Replacements in a nanobody against a Micrococcales acetyltransferase

The starting design is a 114-residue nanobody (VHH) modelled against a Micrococcales acetyltransferase of the isoleucine patch superfamily. Every structure and outcome here is computed rather than measured.

The target, possibly one domain of the enzyme: MELDDLLAALNAGETIPAGSSLHKAMHNASQAALRITGDLNSGYHDPAQVRELLSRLIGKPVDETVALFPPFSADFGRNITLEKRVFINSGCRFQDQGGISIGDGCLIGHNAVLATLNHDLAPGRS

The starting binder: QVQLQESGGGLVQAGGSLRLSCAASGSISSTAIMGWYRQAPGKQREFVAISVNGDSLYAGSVKGRFTISRDNAKNTVYLQMNSLEPEDTAVYYCNVDNGGVDYWGQGTQVTVSA

Structure prediction before any mutation:
């Protein structure tokens, strides 16, 4: 409920007032993102474990065709959408408060930084 | 505040089945992630299954044998465990991620004898 309201506000470009319940929800999600990516970036995880951690990070199902090589970081996590056959290489960092959608078959190379993107990334786009 | 209560654990022979339940009290979003983790003696807690937005994800070691299901009206998540093996012996923990805040149950013991 509060997370849904927060996402609506962020996607509408609204300012999140300090001390508000939405600001608290944003802080909680950012702290969750830090905990989840900390786990993802420590030791070895098999592909199913990587997808589970990604799904917890983004709050959405992650298709079995998605792969990601750690390390990976996200400032918020909950405004990321991953389609099918997505591959994210190591060292990527997403700032997703404004929304990031990664389209079908998209391959993201090493050390990419994506910030506040509201449109899909598709295969073959260069 | 969310409180979680697991039930359904016990002792079962290899090849048997058990059904775990986890009832959550308090206000939980329909988009909350609910799931099951387990910890065997001397091992780290490990992912078993999660339910997210009407879909399910499973650890490789349980895929095809375990089924997670969820009743949003009752704020309850279930784990149907079939074809149990001694390696499934562990304390099973319920987890709820409600808006980025994690809640954990006390755990329920599952013991699978040869």
């Amino acid at each position: 409920m509060e997370l849904d309201d927060l996402l609506a506000a962020l996607n509408a470009g609204e300012t999140i007032p300090a001390g508000s319940s939405l600001h608290k929800a944003m802080h909680n999600a950012s702290q969750a993102a830090l905990r989840i990516t900390g786990d993802l970036n420590s030791g070895y995880h098999d592909p199913a474990q990587v997808r589970e951690l990604l799904s917890r990070l983004i709050g959405k199902p992650v298709d079995e065709t998605v792969a990601l090589f750690p390390p990976f970081s996200a400032d918020f996590g909950r405004n990321i959408t991953l389609e099918k056959r997505v591959f994210i290489n190591s060292g990527c960092r997403f700032q997703d408060q404004g929304g990031i959608s990664i389209g079908d078959g998209c391959l993201i190379g090493h050390n990419a930084v994506l910030a506040t993107l509201n449109h899909d990334l598709a295969p073959g786009r260069s | 505040q969310v409180q979680l209560q697991e039930s359904g654990g016990g002792l079962v022979q290899a090849g048997g089945s058990l059904r775990l339940s986890c009832a959550a009290s308090g206000s939980i979003s329909s988009t909350a992630i609910m799931g099951w983790y387990r910890q065997a003696p001397g091992k780290q807690r490990e992912f078993v299954a999660i339910s997210v937005n009407g879909d399910s994800l499973y650890a490789g070691s349980v895929k095809g044998r375990f089924t997670i299901s969820r009743d949003n009206a009752k704020n309850t998540v279930y784990l149907q465990m079939n074809s149990l093996e001694p390696e499934d012996t562990a304390v099973y923990y319920c987890n709820v991620d409600n808006g980025g805040v994690d809640y954990w149950g006390q755990g329920t013991q599952v013991t699978v004898s040869a």

Numbering is sequential along each chain, with no antibody scheme. From the binder's framework, Tyr37 hydrogen-bonds to target Glu52 and Arg56, Phe47 rests on that glutamate, and Lys63 forms a salt bridge with target Glu64. Ile33 of CDR1 lies against target Arg56. In CDR2, Ile50 meets target Glu52, Leu57 meets target Arg51, and Val52, Asn53 and Asp55 gather around the target loop at Pro61. CDR3 supplies salt bridges from Asp97 to target Arg78 and from Asp102 to target Arg56. Each step is compared with the reference, the best design so far.

Alanine in place of Ile50 and glutamine in place of Val52 on the binder: predicted binding far down versus the reference. The original CDR2 side chains cover target Glu52, Lys60 and Pro61, and the variant has no reliable pose. Losing hydrophobic surface is a plausible cause, though the replacements cannot be judged separately. Neither is kept.

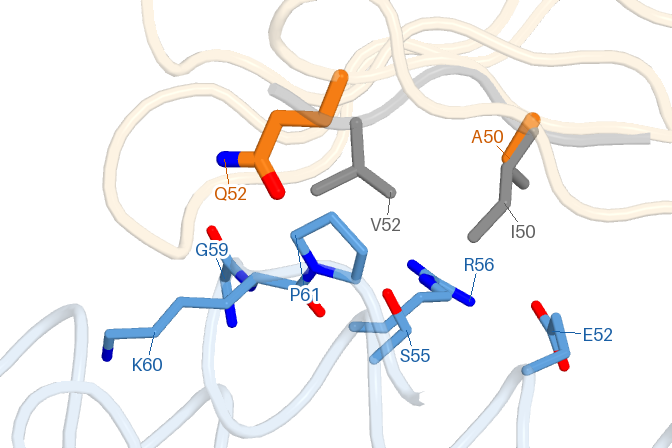
Alanine and glutamine at binder positions 50 and 52, laid onto the earlier pose, with old side chains gray, new ones orange, and target residues including Glu52, Lys60 and Pro61 blue. These views use one predicted model apiece and draw its polar contacts as dashes; the discussion ignores those that don't recur across predictions.

Versus the reference, a binder with valine in place of Ile33 and leucine in place of Ile50 is predicted to bind far worse. The isoleucines lie against target Arg56 and Glu52, and the variant cannot be placed with confidence. Both replacements stay hydrophobic, so I suspect that shape matters along this target helix. The reference stands.

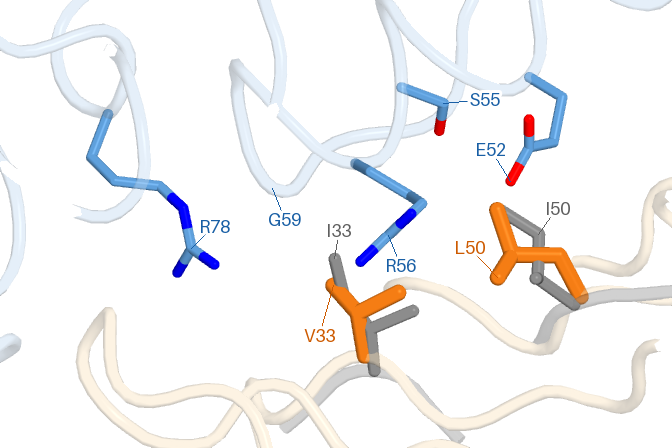
Valine and leucine at binder positions 33 and 50, with target Glu52, Ser55 and Arg56.

Here's my read on asparagine in place of Thr31 and isoleucine in place of Asn53: probably a large loss in predicted affinity. In the reference, Thr31 of CDR1 only grazes target Asp4, while Asn53 of CDR2 rests on target Pro61. No dependable pose emerges to show which replacement matters, and both are dropped.

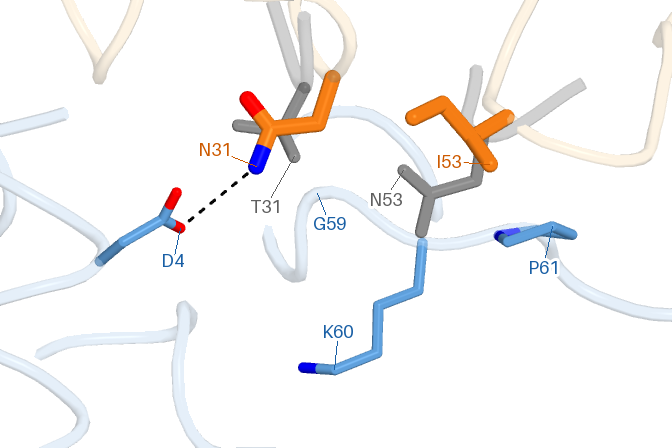
Asparagine and isoleucine at binder positions 31 and 53, with target Asp4 and Pro61.

Isoleucine in place of Val52 on the binder: predicted binding about flat. The larger side chain keeps target Lys60 and Pro61 and also reaches Ser55 and Gly59, while binder Leu57 trades target Arg51 for Pro61. There seems to be room for the extra carbon but no net benefit, so valine stays.

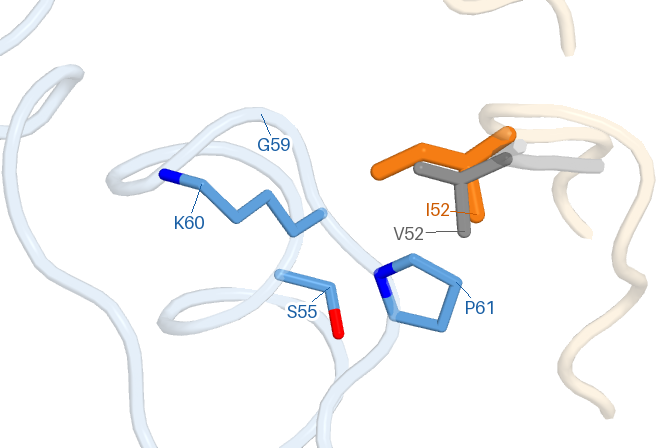
Isoleucine at binder position 52, with target Ser55, Gly59, Lys60 and Pro61.

Versus the reference, isoleucine in place of both Val52 and Asn53 is predicted to bind far worse. Their hold on target Pro61 gives way to an uncertain pose, and the pair is discarded. Since isoleucine at 52 is tolerated alone, the loss points to position 53, at least in this combination. A branched, nonpolar side chain may sit poorly beside the target loop's backbone.

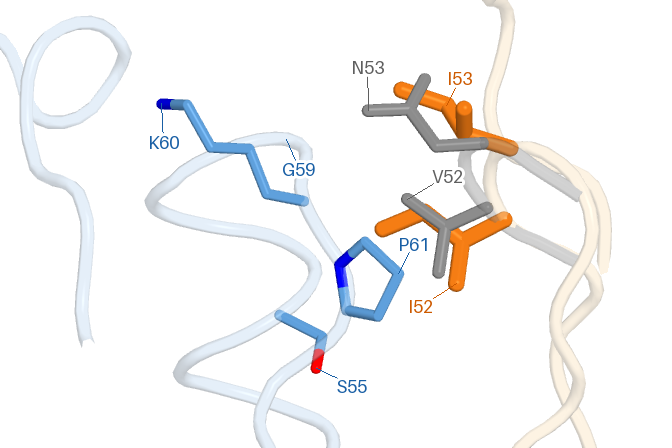
Isoleucines at binder positions 52 and 53, with target Gly59, Lys60 and Pro61.

My read on glutamine in place of Asn95: probably no real difference in computed affinity. Either amide at this CDR3 position only brushes target Arg56, so the added length appears to find nothing new. Asparagine stays.

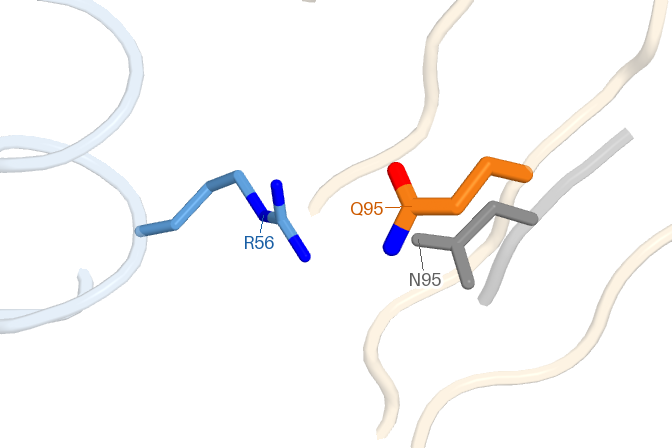
Glutamine at binder position 95, with target Arg56.

Histidine in place of Leu57 on the binder: modelled binding sharply down. This CDR2 leucine leans on target Arg51, whereas the variant finds no convincing placement. A rigid, polar ring may be a poor substitute for an aliphatic side chain here. Leucine is retained.

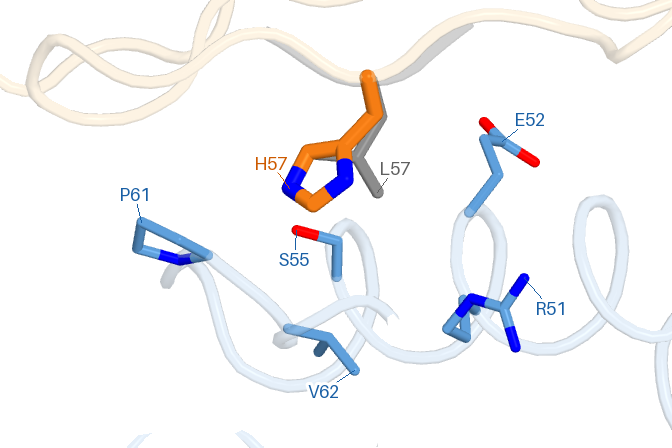
Histidine at binder position 57, with target Arg51, Glu52 and Ser55.

Against the reference, histidine in place of Ile33 is expected to bind far worse. Isoleucine lies against target Arg56, and with histidine the pose becomes unreliable. Arginine has a hydrocarbon stem below its charged tip, which I infer favors an aliphatic partner at this CDR1 position. The reference is unchanged.

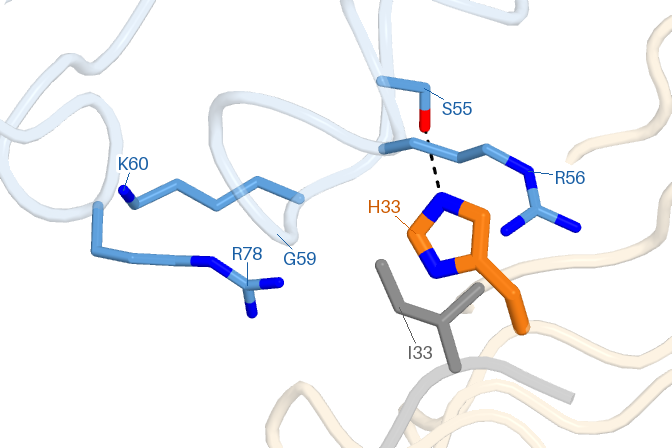
Histidine at binder position 33, with target Ser55, Arg56 and Arg78.

Here's my read on phenylalanine in place of Tyr58: probably no real change in predicted affinity. Both rings make only glancing contact from CDR2 to target Ala48, so the hydroxyl seems dispensable. Tyrosine remains.

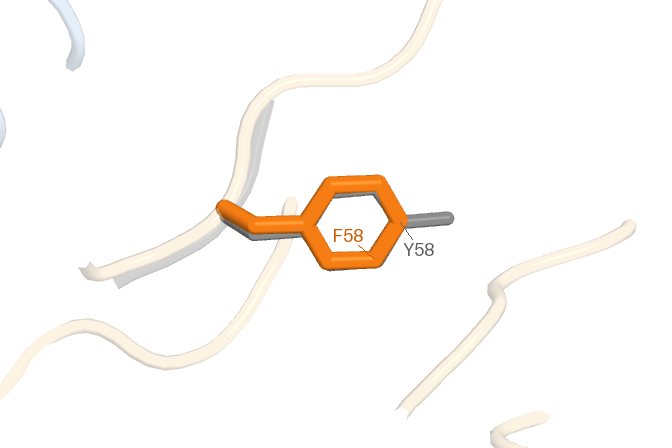
Phenylalanine at binder position 58, with no target residue close enough to draw.

Alanine in place of Tyr58 and lysine in place of Asp97 on the binder: predicted binding far down. The pair removes the ring near target Ala48 and reverses the charge that pairs with target Arg78, leaving no trustworthy pose. Repulsion between lysine and the target arginines is plausible, but the missing ring could also contribute. Neither carries forward.

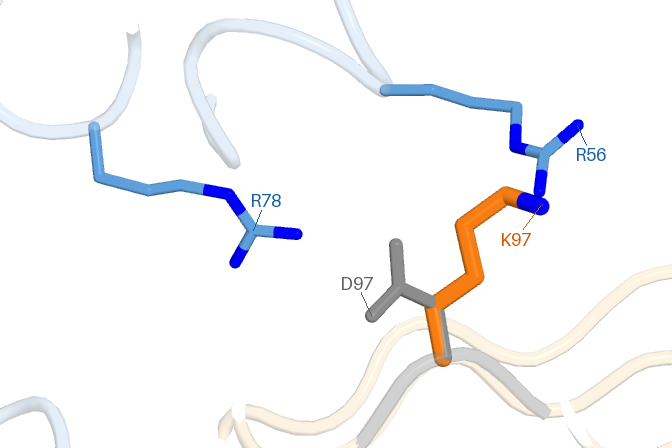
Lysine at binder position 97, laid onto the earlier pose, with target Arg56 and Arg78.

Versus the reference, leucine in place of Gly100 is predicted to bind better. This CDR3 position gives up a backbone hydrogen bond to target Arg35 and lays its new side chain on target Asn28 and Ala29. Target Arg56 also changes partners, gaining a salt bridge with binder Asp97 and losing its hydrogen bond with binder Tyr37. Added nonpolar packing probably outweighs the losses. This variant becomes the reference.

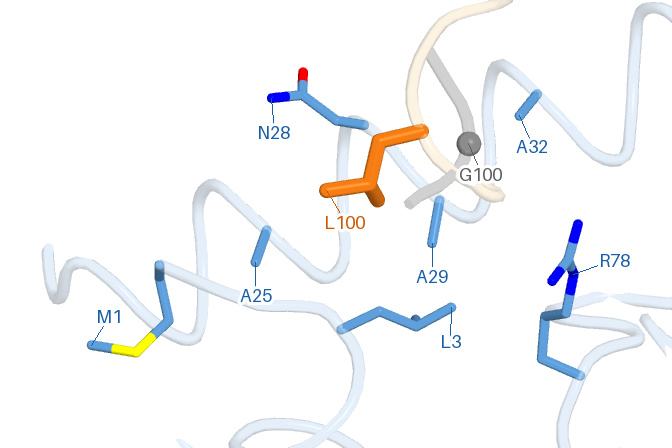
Leucine at binder position 100, with target Leu3, Asn28, Ala29 and Ala32.

My read on aspartate in place of Tyr58: probably a loss in modelled affinity. The light touch on target Ala48 disappears, as does the salt bridge from binder Lys63 to target Glu64. Given that phenylalanine is tolerated, the ring may support this stretch of the binder, or the new charge may distract its lysine. Aspartate is not kept.

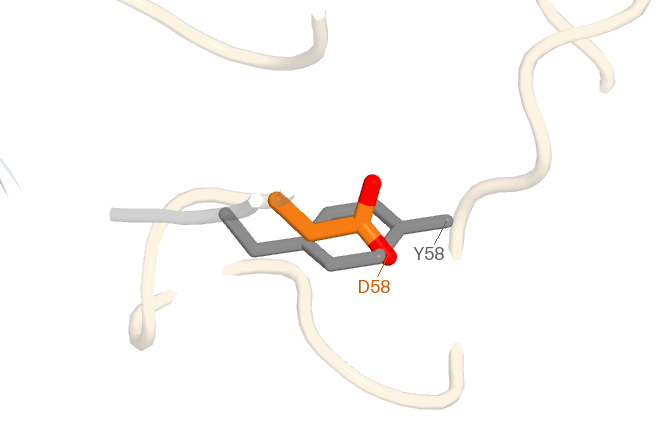
Aspartate at binder position 58, with no target residue near enough to show.

Glycine in place of Ser56 on the binder: predicted binding up. Neither residue makes steady contact with the target, and binder Leu57 loses its packing against target Arg51, so the contacts do not explain the gain. Glycine might let CDR2 adopt an easier backbone shape. It joins Leu100 in the reference.

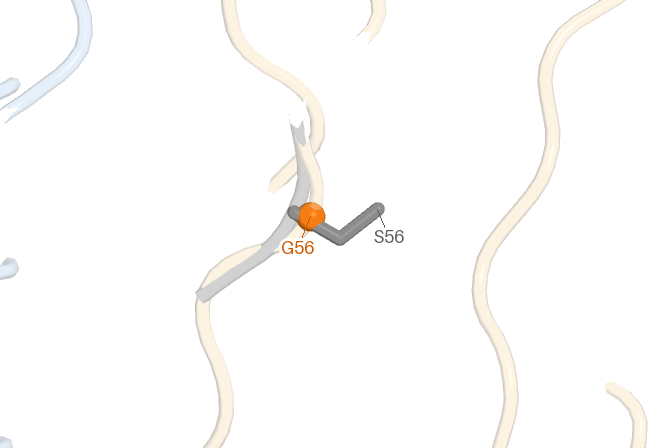
Glycine at binder position 56, with no target residue within drawing range.

Versus the reference, a binder with arginine in place of Asn53 and asparagine in place of Gly99 is computed to bind better. Arginine keeps the contact with target Pro61 and adds a hydrogen bond to the backbone of target Gly59, which an isoleucine side chain cannot offer. In CDR3, position 99 goes from skimming the surface to resting on target Met1. Binder Leu100 exchanges target Asn28 for Ala32 and Arg78, and binder Asp97 loses its bridge to target Arg56. Either replacement could account for the gain, and both carry forward.

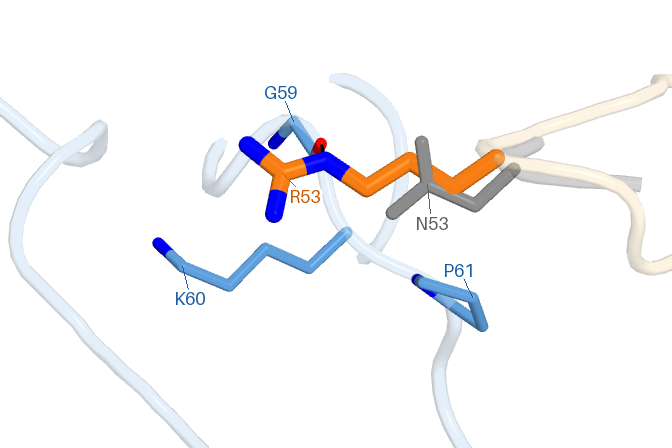
Arginine at binder position 53, with target Gly59, Lys60 and Pro61.

Here's my read on lysine in place of Asp55 and leucine in place of Asp97: probably a gain in predicted affinity. Position 55 stays on target Pro61 despite the charge reversal, while position 97 trades its salt bridge with target Arg78 for packing against target Arg56. Binder Phe47 picks up target Ala48, and binder Asn99 leaves target Met1. The salt bridge appears replaceable, perhaps because leucine covers an arginine stem without the cost of burying a charge. The credit cannot be divided, and both enter the reference.

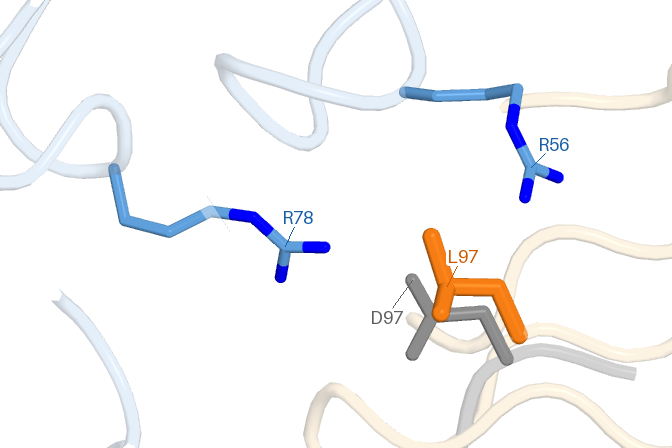
Leucine at binder position 97, with target Arg56 and Arg78.

Aspartate in place of Leu57 and glycine in place of Leu97 on the binder: predicted binding steeply down. In the reference, Leu57 lightly touches target Arg51, Glu52, Ser55 and Val62, and Leu97 covers target Arg56. The variant has no credible pose. An acid near target Glu52 or the missing side chain at 97 could be responsible, and both replacements are dropped.

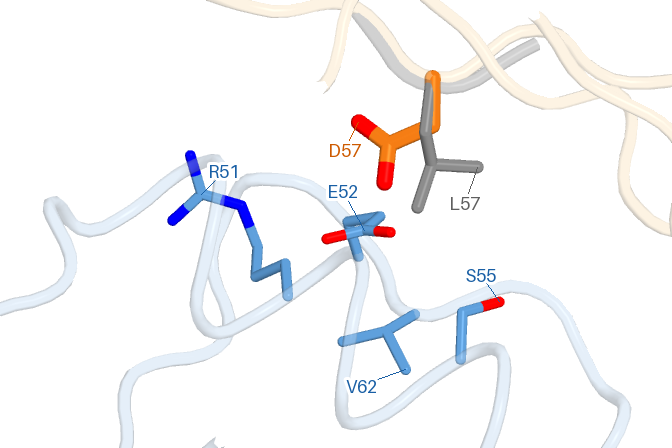
Aspartate at binder position 57, laid onto the earlier pose, with target Arg51, Glu52, Ser55 and Val62.

The best design overall carries Arg53, Lys55, Gly56, Leu97, Asn99 and Leu100. It is predicted to bind far better than the start, with a confidently modelled interface.

Its sequence: QVQLQESGGGLVQAGGSLRLSCAASGSISSTAIMGWYRQAPGKQREFVAISVRGKGLYAGSVKGRFTISRDNAKNTVYLQMNSLEPEDTAVYYCNVLNNLVDYWGQGTQVTVSA

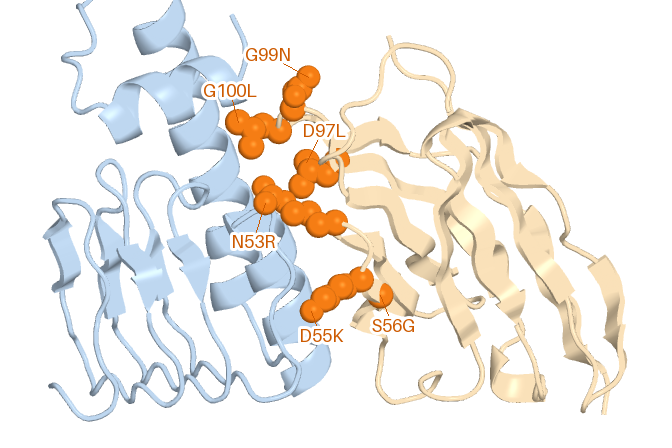
The whole final complex, with the target pale blue, the binder pale orange and side chains that differ from the start as orange spheres.

The predictions favor a binder that closely covers the target helix bearing Glu52 and Arg56. Binder Tyr37, Phe47 and Ile50 surround the glutamate, with the tyrosine supplying a hydrogen bond. The arginine takes aliphatic packing from binder Ile33 and Leu97, a hydrogen bond from Asn95 and a salt bridge from Asp102. Binder Lys63 pairs with target Glu64, although its role, like those of Tyr37, Phe47 and Asp102, rests on modelled contacts alone.

At the target loop from Gly59 to Pro61, the favored binder has valine or isoleucine at 52 and a long hydrogen-bond donor at 53, accompanied by lysine at 55 and glycine at 56. Leucine at 100 suits the patch around target Leu3, Ala29 and Ala32. The predictions argue against histidine at binder positions 33 or 57, aspartate at 58 and probably isoleucine at 53. On the weaker evidence of paired replacements, they also discourage altering Ile50, or placing glutamine at 52, aspartate at 57, or lysine or glycine at 97.